The target was ribosomal protein S18-alanine N-acetyltransferase from Actinomycetota.

Target sequence: MTDQREMTVEPMRRRHLGAVREIDTKVYPRPWSLALYLQELNRPETRIYSIVRDEKVIVGYGGLMVVGTDGHVTSVATDPEYAGRGVATRALLSICRGAALKDCTALTLEVRSSNAGAQRLYARFGFAEAGVRKNYYTDVGEDAVIMWAHRTDEAEFLGDLREIEAALSGPTRWLDQ

Starting binder sequence: MSVKEKIKELGDTLDELMKKGESLDVLVGVILSFEDENIINSDASEEDKKKLRYAVLKFFYGVYMWQRRQN

Here is the predicted structure of the unmutated complex.
Amino acid sequence: MTDQREMTVEPMRRRHLGAVREIDTKVYPRPWSLALYLQELNRPETRIYSIVRDEKVIVGYGGLMVVGTDGHVTSVATDPEYAGRGVATRALLSICRGAALKDCTALTLEVRSSNAGAQRLYARFGFAEAGVRKNYYTDVGEDAVIMWAHRTDEAEFLGDLREIEAALSGPTRWLDQ
Amino acid sequence: MSVKEKIKELGDTLDELMKKGESLDVLVGVILSFEDENIINSDASEEDKKKLRYAVLKFFYGVYMWQRRQN
């Protein structure tokens, strides 16, 4: 029996923002301010923000904004020191499930064309390439791949999420469901 | 002023501020002021307010992604 560490997924709270912003600076070229994160947390009707932690250490987070019936993923971030341990998978499971509870019927995101790992992860979740925006990421003039997942409130999609969770190498404690 | 004209004016203001290199906090502040004036403290119809809320969400997302993609 393999001893796999449990990770916890819970709603992002004000007390998490120090660690969240530390990860933000490692993953995104222009991190969000404390004030912006506080504004997001103050709008739960259209925002879903979750953190992933290993015991007390915050190791990743995800965010989504509801616009009509579409969920727009704002963030999926993993502390680079915790790469390859199912952190991003857990964050994405949380925000996809939350979006379905908010009656989203489709999800969308933008991802760097060079980020093949993230694109493969999103493809596992049922996202498909729907377009390319040339020179979208101005730091190196990199293109963005625009991806959509449809019918994200339907049984087939939700069943796929359960299979993705079951394939994780360790248990997850869900405090956001 | 019509809903369409209000939305265009907000979009033009945000575009101008982005060209000037303003911070995301400033852009969000402009959207929040628009929301206060045109939705929260407004006597506009609920039909108009629904259109404005949708536009506000699209503008929030737009400026968030603009920030994420800047170097």

All structures and binding outcomes described here were predicted by computation, and none was measured in an experiment.

## Round 1: Q70W and N71K

Q70W and N71K altered the binder's C-terminal loop, where Gln70 grazed the target's Pro29, Arg30 and Thr138, and Asn71 rested against its Asp139. The pair was predicted to be tolerated, and the starting design remained the incumbent. Trp70 lay against target Pro29 and Arg30, while Lys71 formed a backbone hydrogen bond to target Arg112. Contacts at a mobile chain end may be worth little.

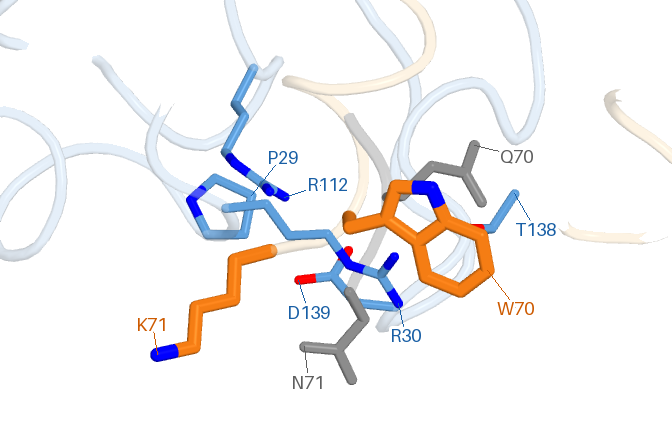
Q70W and N71K near target Pro29, Arg30, Arg112 and Asp139, with the old binder laid onto the new pose, old side chains gray, new ones orange and target residues blue. Dashes in these pictures mark polar contacts in a single prediction; the discussion ignores those that don't recur across predictions.

## Round 2: Y64H and R68D

Y64H and R68D lay in the binder's third helix. Tyr64 had nestled among target Trp32, Leu36, Glu40 and Met65, hydrogen-bonding to Glu40 and Arg47. Arg68 had formed a salt bridge with target Asp24 and leaned on Tyr28 and Trp32. Predicted affinity fell sharply. The pose shifted: His64 kept most of the tyrosine's contacts but lost Arg47, and Asp68 only brushed target Pro29 and Arg30. Reversing the charge near Asp24 probably hurt, though the smaller ring may also have contributed.

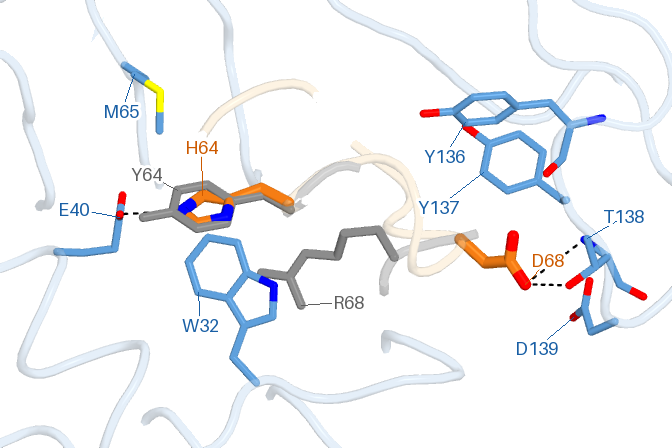
Y64H and R68D with target Trp32, Glu40, Met65 and Tyr137.

## Round 3: E35D

E35D shortened Glu35, which formed a salt bridge from the binder's second helix to target Arg43. The modelled interaction got weaker. Asp35 kept the bridge, but binder Phe60 lost contact with Arg43. The shorter acid may have drawn the arginine into a less favorable position.

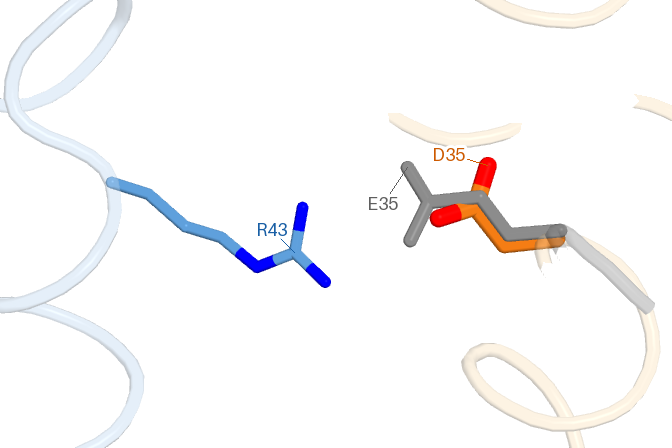
E35D beside target Arg43.

## Round 4: E35I and F60I

E35I replaced the acid paired with target Arg43, and F60I replaced a third-helix ring lying against target Arg43 and Met65. Together they were predicted to be severely damaging. No reliable pose emerged, so new contacts could not be read. Leaving Arg43 without its charged partner was one plausible cause.

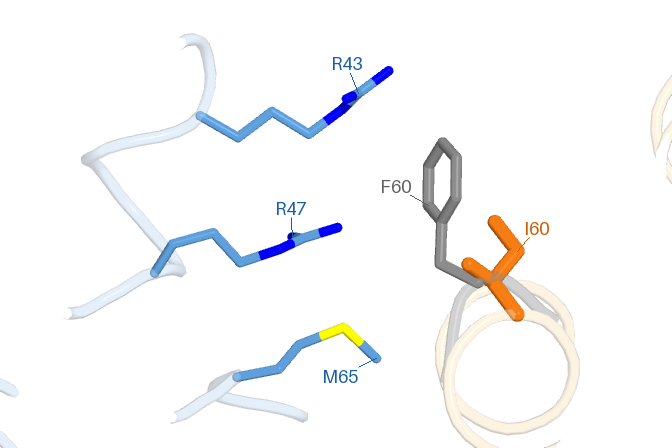
F60I with target Arg43, Arg47 and Met65.

## Round 5: Q67E

Q67E put a charge on the third helix where Gln67 touched target Arg30. Predicted affinity held steady, and the incumbent stayed. Glu67 kept the contact and added a salt bridge to Arg30, whose benefit may have been offset by the cost of stripping water from the charges.

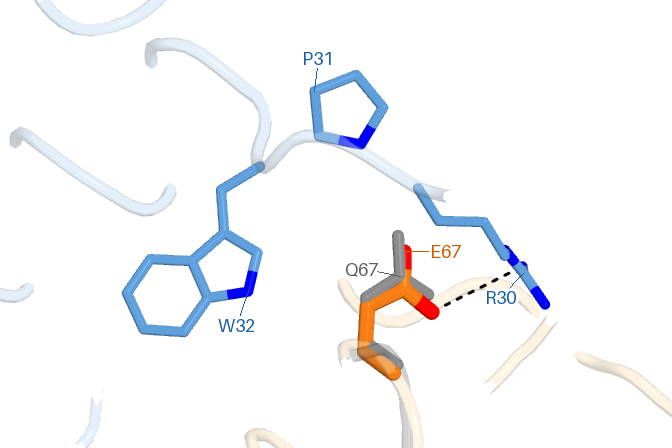
Q67E with target Arg30, Pro31 and Trp32.

## Round 6: N71R

N71R replaced the binder's terminal asparagine, a neighbor of target Asp139. The modelled interaction was essentially unchanged, and the substitution was not kept. Arg71 settled against target Pro29 instead of pairing with the aspartate, again suggesting a loosely held tail.

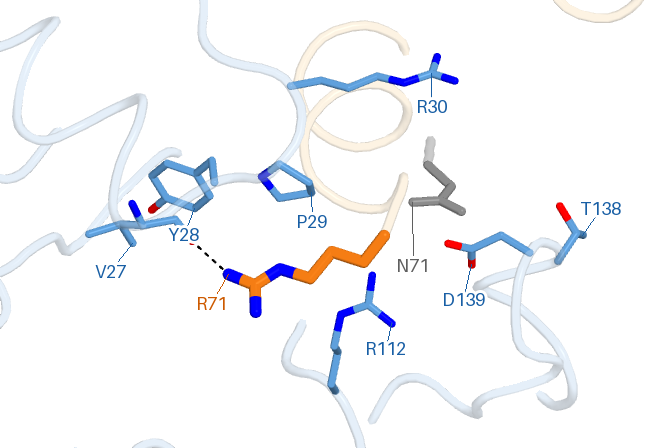
N71R with target Pro29, Arg112 and Asp139.

## Round 7: Q67N

Q67N shortened the binder's amide side chain that rested on target Arg30. It was predicted to be advantageous, and this design became the incumbent. Asn67 still touched Arg30 and now hydrogen-bonded to its backbone. The shorter side chain apparently placed its amide well, with less flexibility to surrender on binding.

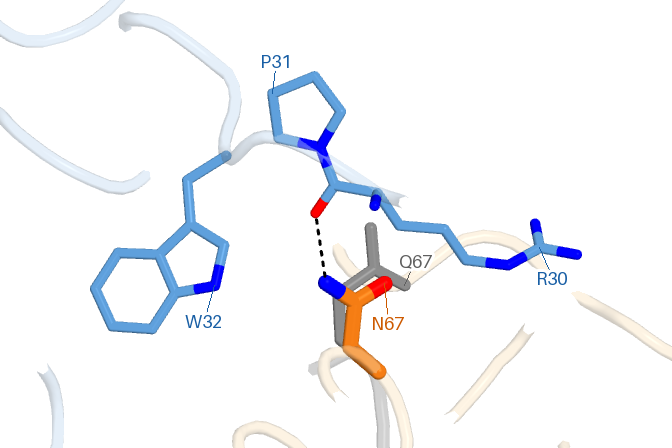
Q67N with target Arg30, Pro31 and Trp32.

## Round 8: D25A and L57M

D25A removed a second-helix hydrogen bond to target Ser33, while L57M changed a third-helix leucine seated on target Thr46, Met65 and Val67. The modelled interaction got much weaker. Ala25 made no lasting contact, whereas Met57 kept the leucine's partners and also reached target Arg47. The missing hydrogen bond was the visible loss, but a poorer fit of the flexible methionine could not be excluded.

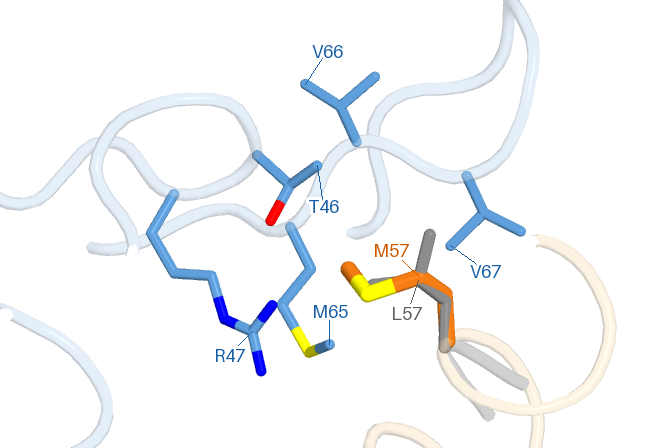
L57M with target Thr46, Arg47, Met65 and Val67.

## Round 9: E35Q and L57E

E35Q neutralized the binder's partner for target Arg43, and L57E put an acid where leucine had covered target Thr46, Met65 and Val67. Predicted affinity dropped steeply. Gln35 hydrogen-bonded to Arg43, Glu57 formed salt bridges with target Arg43 and Arg47, and binder Phe60 lost contact with target Met65. The new bridges probably could not repay both the loss of the original one and a charge placed against a nonpolar patch.

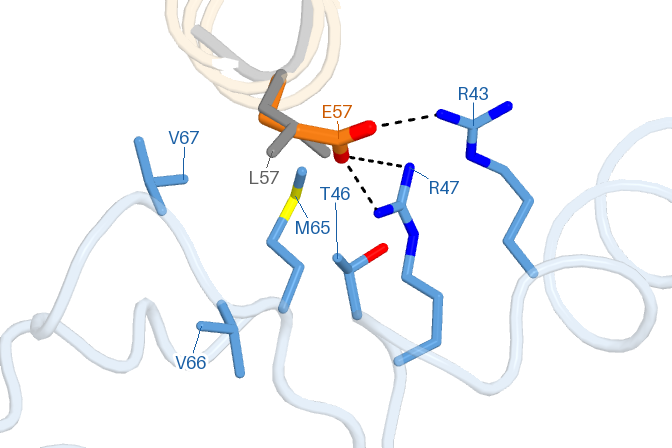
L57E with target Arg43, Arg47, Met65 and Val67.

## Round 10: E35P and N71Q

E35P replaced the glutamate bridging to target Arg43, and N71Q lengthened a terminal residue that now only skimmed target Arg30 and Thr138. The combination was predicted to be highly damaging. It yielded no trustworthy pose. Since position 71 had accepted other substitutions, suspicion fell on proline, which removes the charge and tends to disrupt helices.

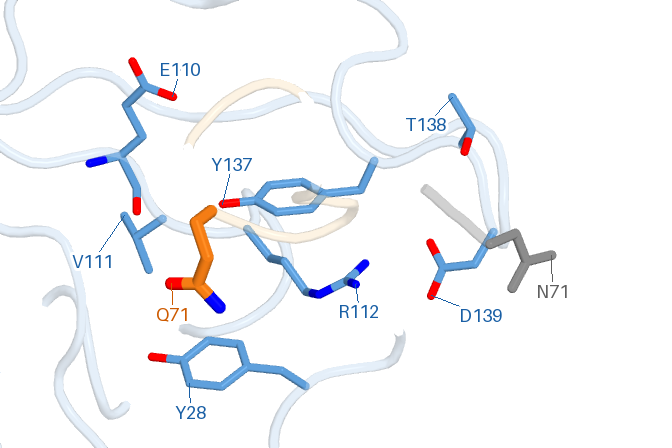
N71Q near target Arg112, Thr138 and Asp139, with the variant laid onto the earlier design's pose.

## Round 11: E35D and R68A

E35D again shortened the partner of target Arg43. R68A truncated the arginine that bridged to target Asp24, lay against Tyr28 and Trp32, and hydrogen-bonded to Ser75. Predicted affinity fell. Asp35 retained its salt bridge, but Ala68 touched only target Tyr137, and binder Val28 parted from target Leu36. Because E35D alone had already been unfavorable, the cost of losing the arginine remained uncertain.

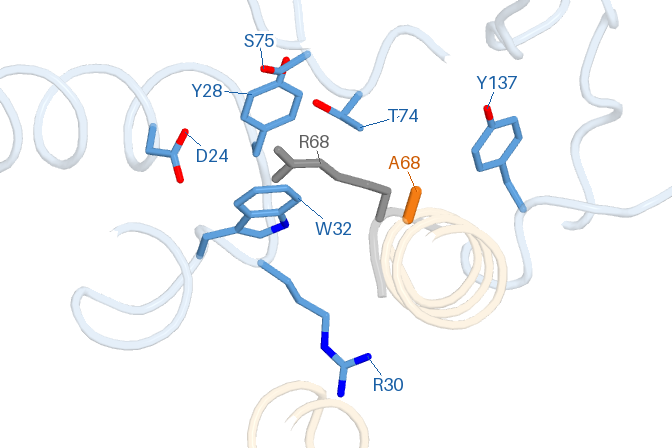
R68A with target Asp24, Tyr28, Trp32, Ser75 and Tyr137.

## Round 12: E35D and F60R

E35D was next paired with F60R, changing both the acid bound to target Arg43 and the ring lying on target Arg43 and Met65. The modelled interaction weakened drastically. No dependable pose was found. The result was worse than with E35D alone, suggesting that the binder's Arg60 was repelled by the target's Arg43 and Arg47.

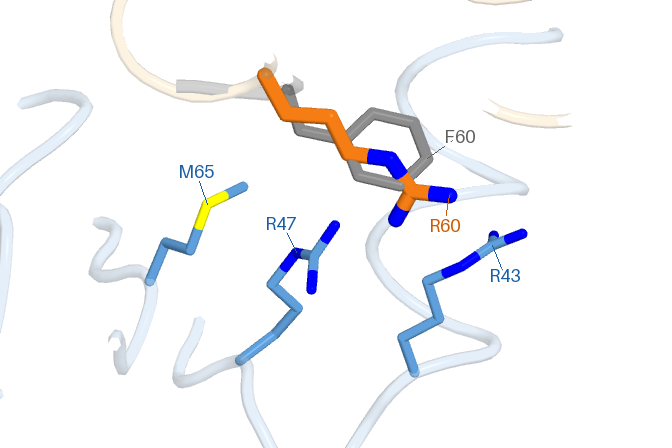
F60R with target Arg43, Arg47 and Met65.

## Round 13: F60Q and R69L

F60Q and R69L both altered the third helix, where Phe60 contacted target Arg43 and Met65, and Arg69 rested on target Tyr137. Predicted affinity rose, and the design became the incumbent, carrying both substitutions along with Q67N.

Gln60 hydrogen-bonded to target Arg47. Leu69 tucked against target Glu110 and Ala144, its backbone bonding to Arg112. Binder Arg68 gained hydrogen bonds to target Thr74 and Arg112, and binder Asn71 paired backbone to backbone with target Val140. Meanwhile, binder Leu32 left target Gln39, and Asn67 lost its backbone bond to target Arg30. The helix end seemed better seated, though neither substitution could be credited alone.

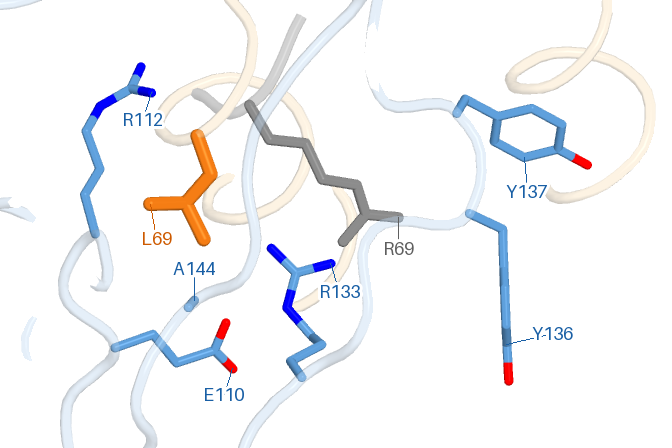
R69L with target Glu110, Arg112, Tyr137 and Ala144.

## Round 14: L24Y and R68Y

L24Y enlarged a second-helix leucine lying on target Trp32 and Leu36. R68Y replaced the arginine that touched target Tyr28 and Trp32 and made polar links to Asp24, Tyr37, Thr74, Ser75 and Arg112. The pair was predicted to be strongly damaging. Binder Tyr24 retained only Leu36, while Tyr68 kept the aromatic neighbors but none of the polar links. A ring probably could not replace arginine's charge and hydrogen-bond donors, and the added bulk at position 24 may have compounded the loss.

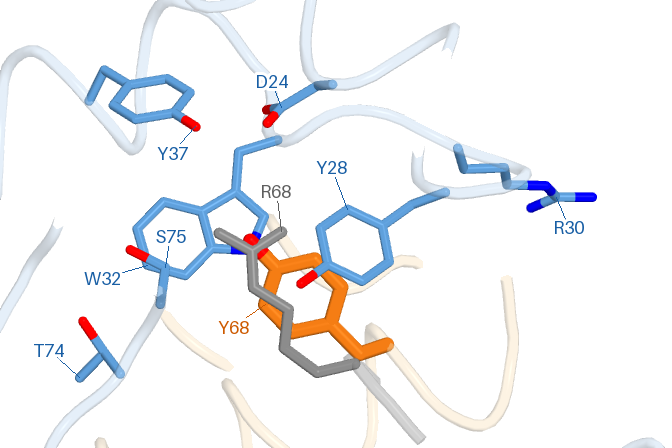
R68Y with target Asp24, Tyr28, Trp32, Tyr37 and Ser75.

## Round 15: M65I

M65I changed the binder's third-helix methionine, which lay against target Glu110. It was predicted to be tolerated, leaving the incumbent in place. Ile65 preserved that contact, although binder Tyr54 slipped off target Gly68. Either nonpolar side chain seemed adequate here.

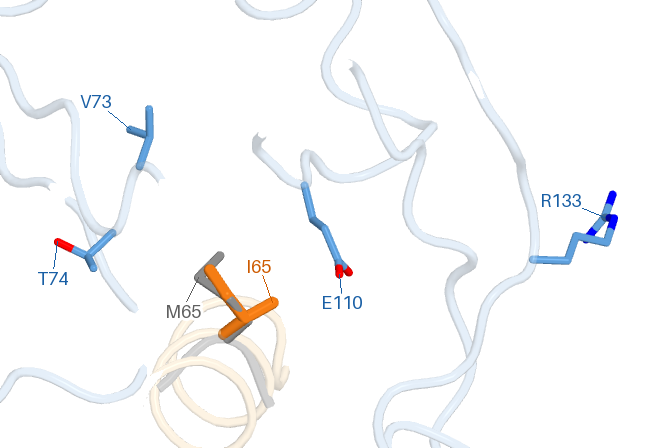
M65I with target Val73, Thr74, Glu110 and Arg133.

## Round 16: M65K

M65K placed a positive charge at the same binder position, where methionine touched target Glu110. This time the modelled interaction got weaker. Lys65 formed a salt bridge with Glu110 and touched target Tyr136, but came close to target Arg133. Binder Tyr61 and Arg68 also lost their hydrogen bonds to the backbone of target Val73 and Thr74, respectively. Repulsion and disturbed neighbors likely outweighed the new bridge.

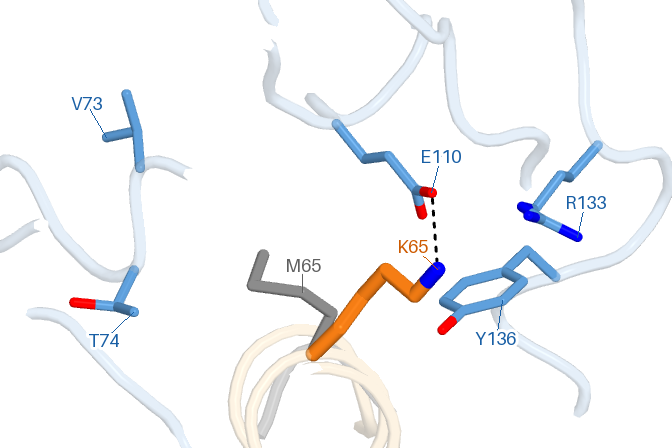
M65K with target Glu110, Arg133 and Tyr136.

## Round 17: L69K

L69K restored a positive charge where the binder's leucine sat against target Glu110 and Ala144. Predicted affinity declined. Lys69 bridged to Glu110 and lay on target Tyr136 and Tyr137, but left Ala144, and binder Arg68 lost its bonds to target Thr74 and Ser75. A compact nonpolar residue appeared to seat this helix end better than a long cation.

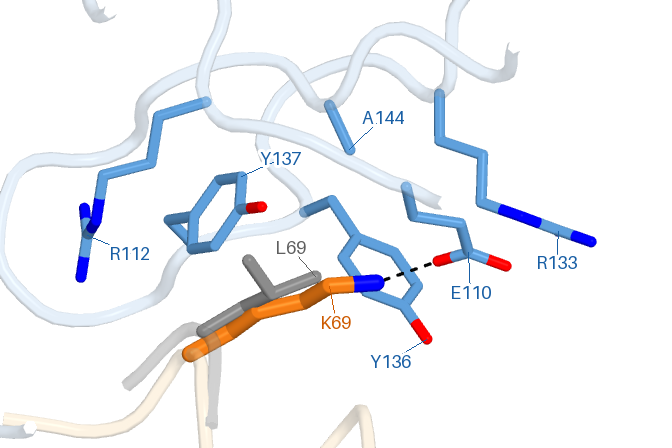
L69K with target Glu110, Arg112, Tyr136, Tyr137 and Ala144.

## Round 18: E35M and R68A

E35M removed the binder's charge facing target Arg43, and R68A cut back the side chain engaging target Asp24, Tyr28, Trp32, Tyr37, Thr74 and Ser75. Predicted affinity fell heavily. Met35 hardly reached Arg43, and Ala68 kept only a backbone bond to target Arg112. Losing salt bridges from both helices was the likely cause.

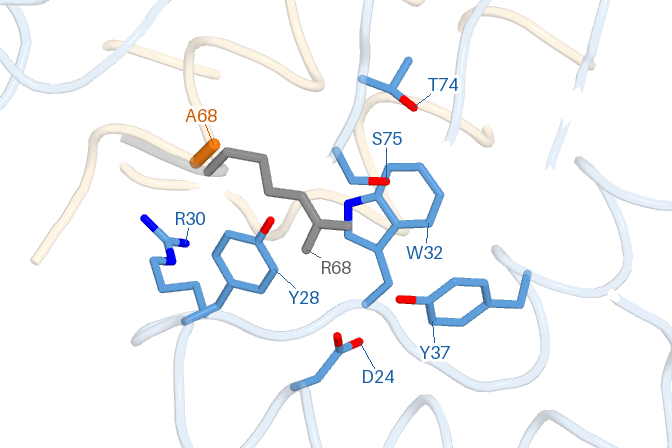
R68A with target Asp24, Tyr28, Trp32, Thr74 and Ser75.

## What the predictions favored

The best design came from round 13 and carried F60Q, Q67N and R69L. Its modelled interface was confident, and its predicted binding was much stronger than that of the starting design.

Final binder sequence: MSVKEKIKELGDTLDELMKKGESLDVLVGVILSFEDENIINSDASEEDKKKLRYAVLKFQYGVYMWNRLQN

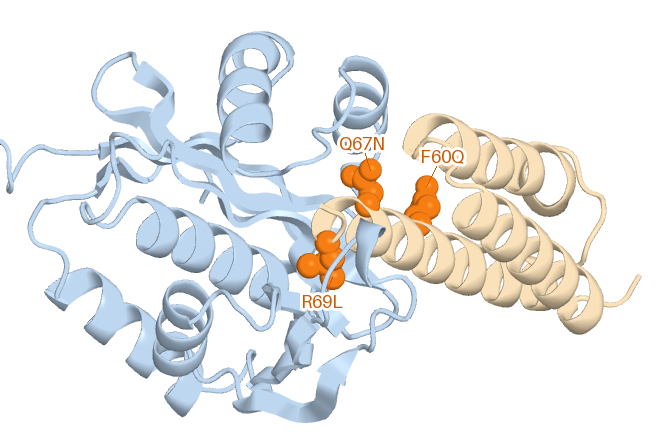
The final complex, with the target pale blue, the binder pale orange and side chains differing from the start shown as orange spheres.

The predictions favored a binder with Glu35 facing target Arg43 and Arg68 reaching target Asp24 among aromatic and polar neighbors. Every variant that changed either fared worse, although only position 35 was tested alone. Between them, binder Leu57, Tyr61 and Tyr64 covered the surface around target Met65, while Leu24 and Asp25 met target Trp32, Leu36 and Ser33. The case for these residues rested on contacts and, except for the untested Tyr61, on paired substitutions.

Elsewhere on the binder, the models preferred a short amide at 67, methionine or isoleucine at 65, and leucine at 69 together with glutamine at 60. Positions 70 and 71 appeared permissive. The features to avoid were a shortened or neutral side chain at 35, lysine at 65 or 69, and probably arginine at 60 or an acid at 57 or 68. New salt bridges brought no predicted gain on this target, where side-chain length and fit seemed to matter more than added charge.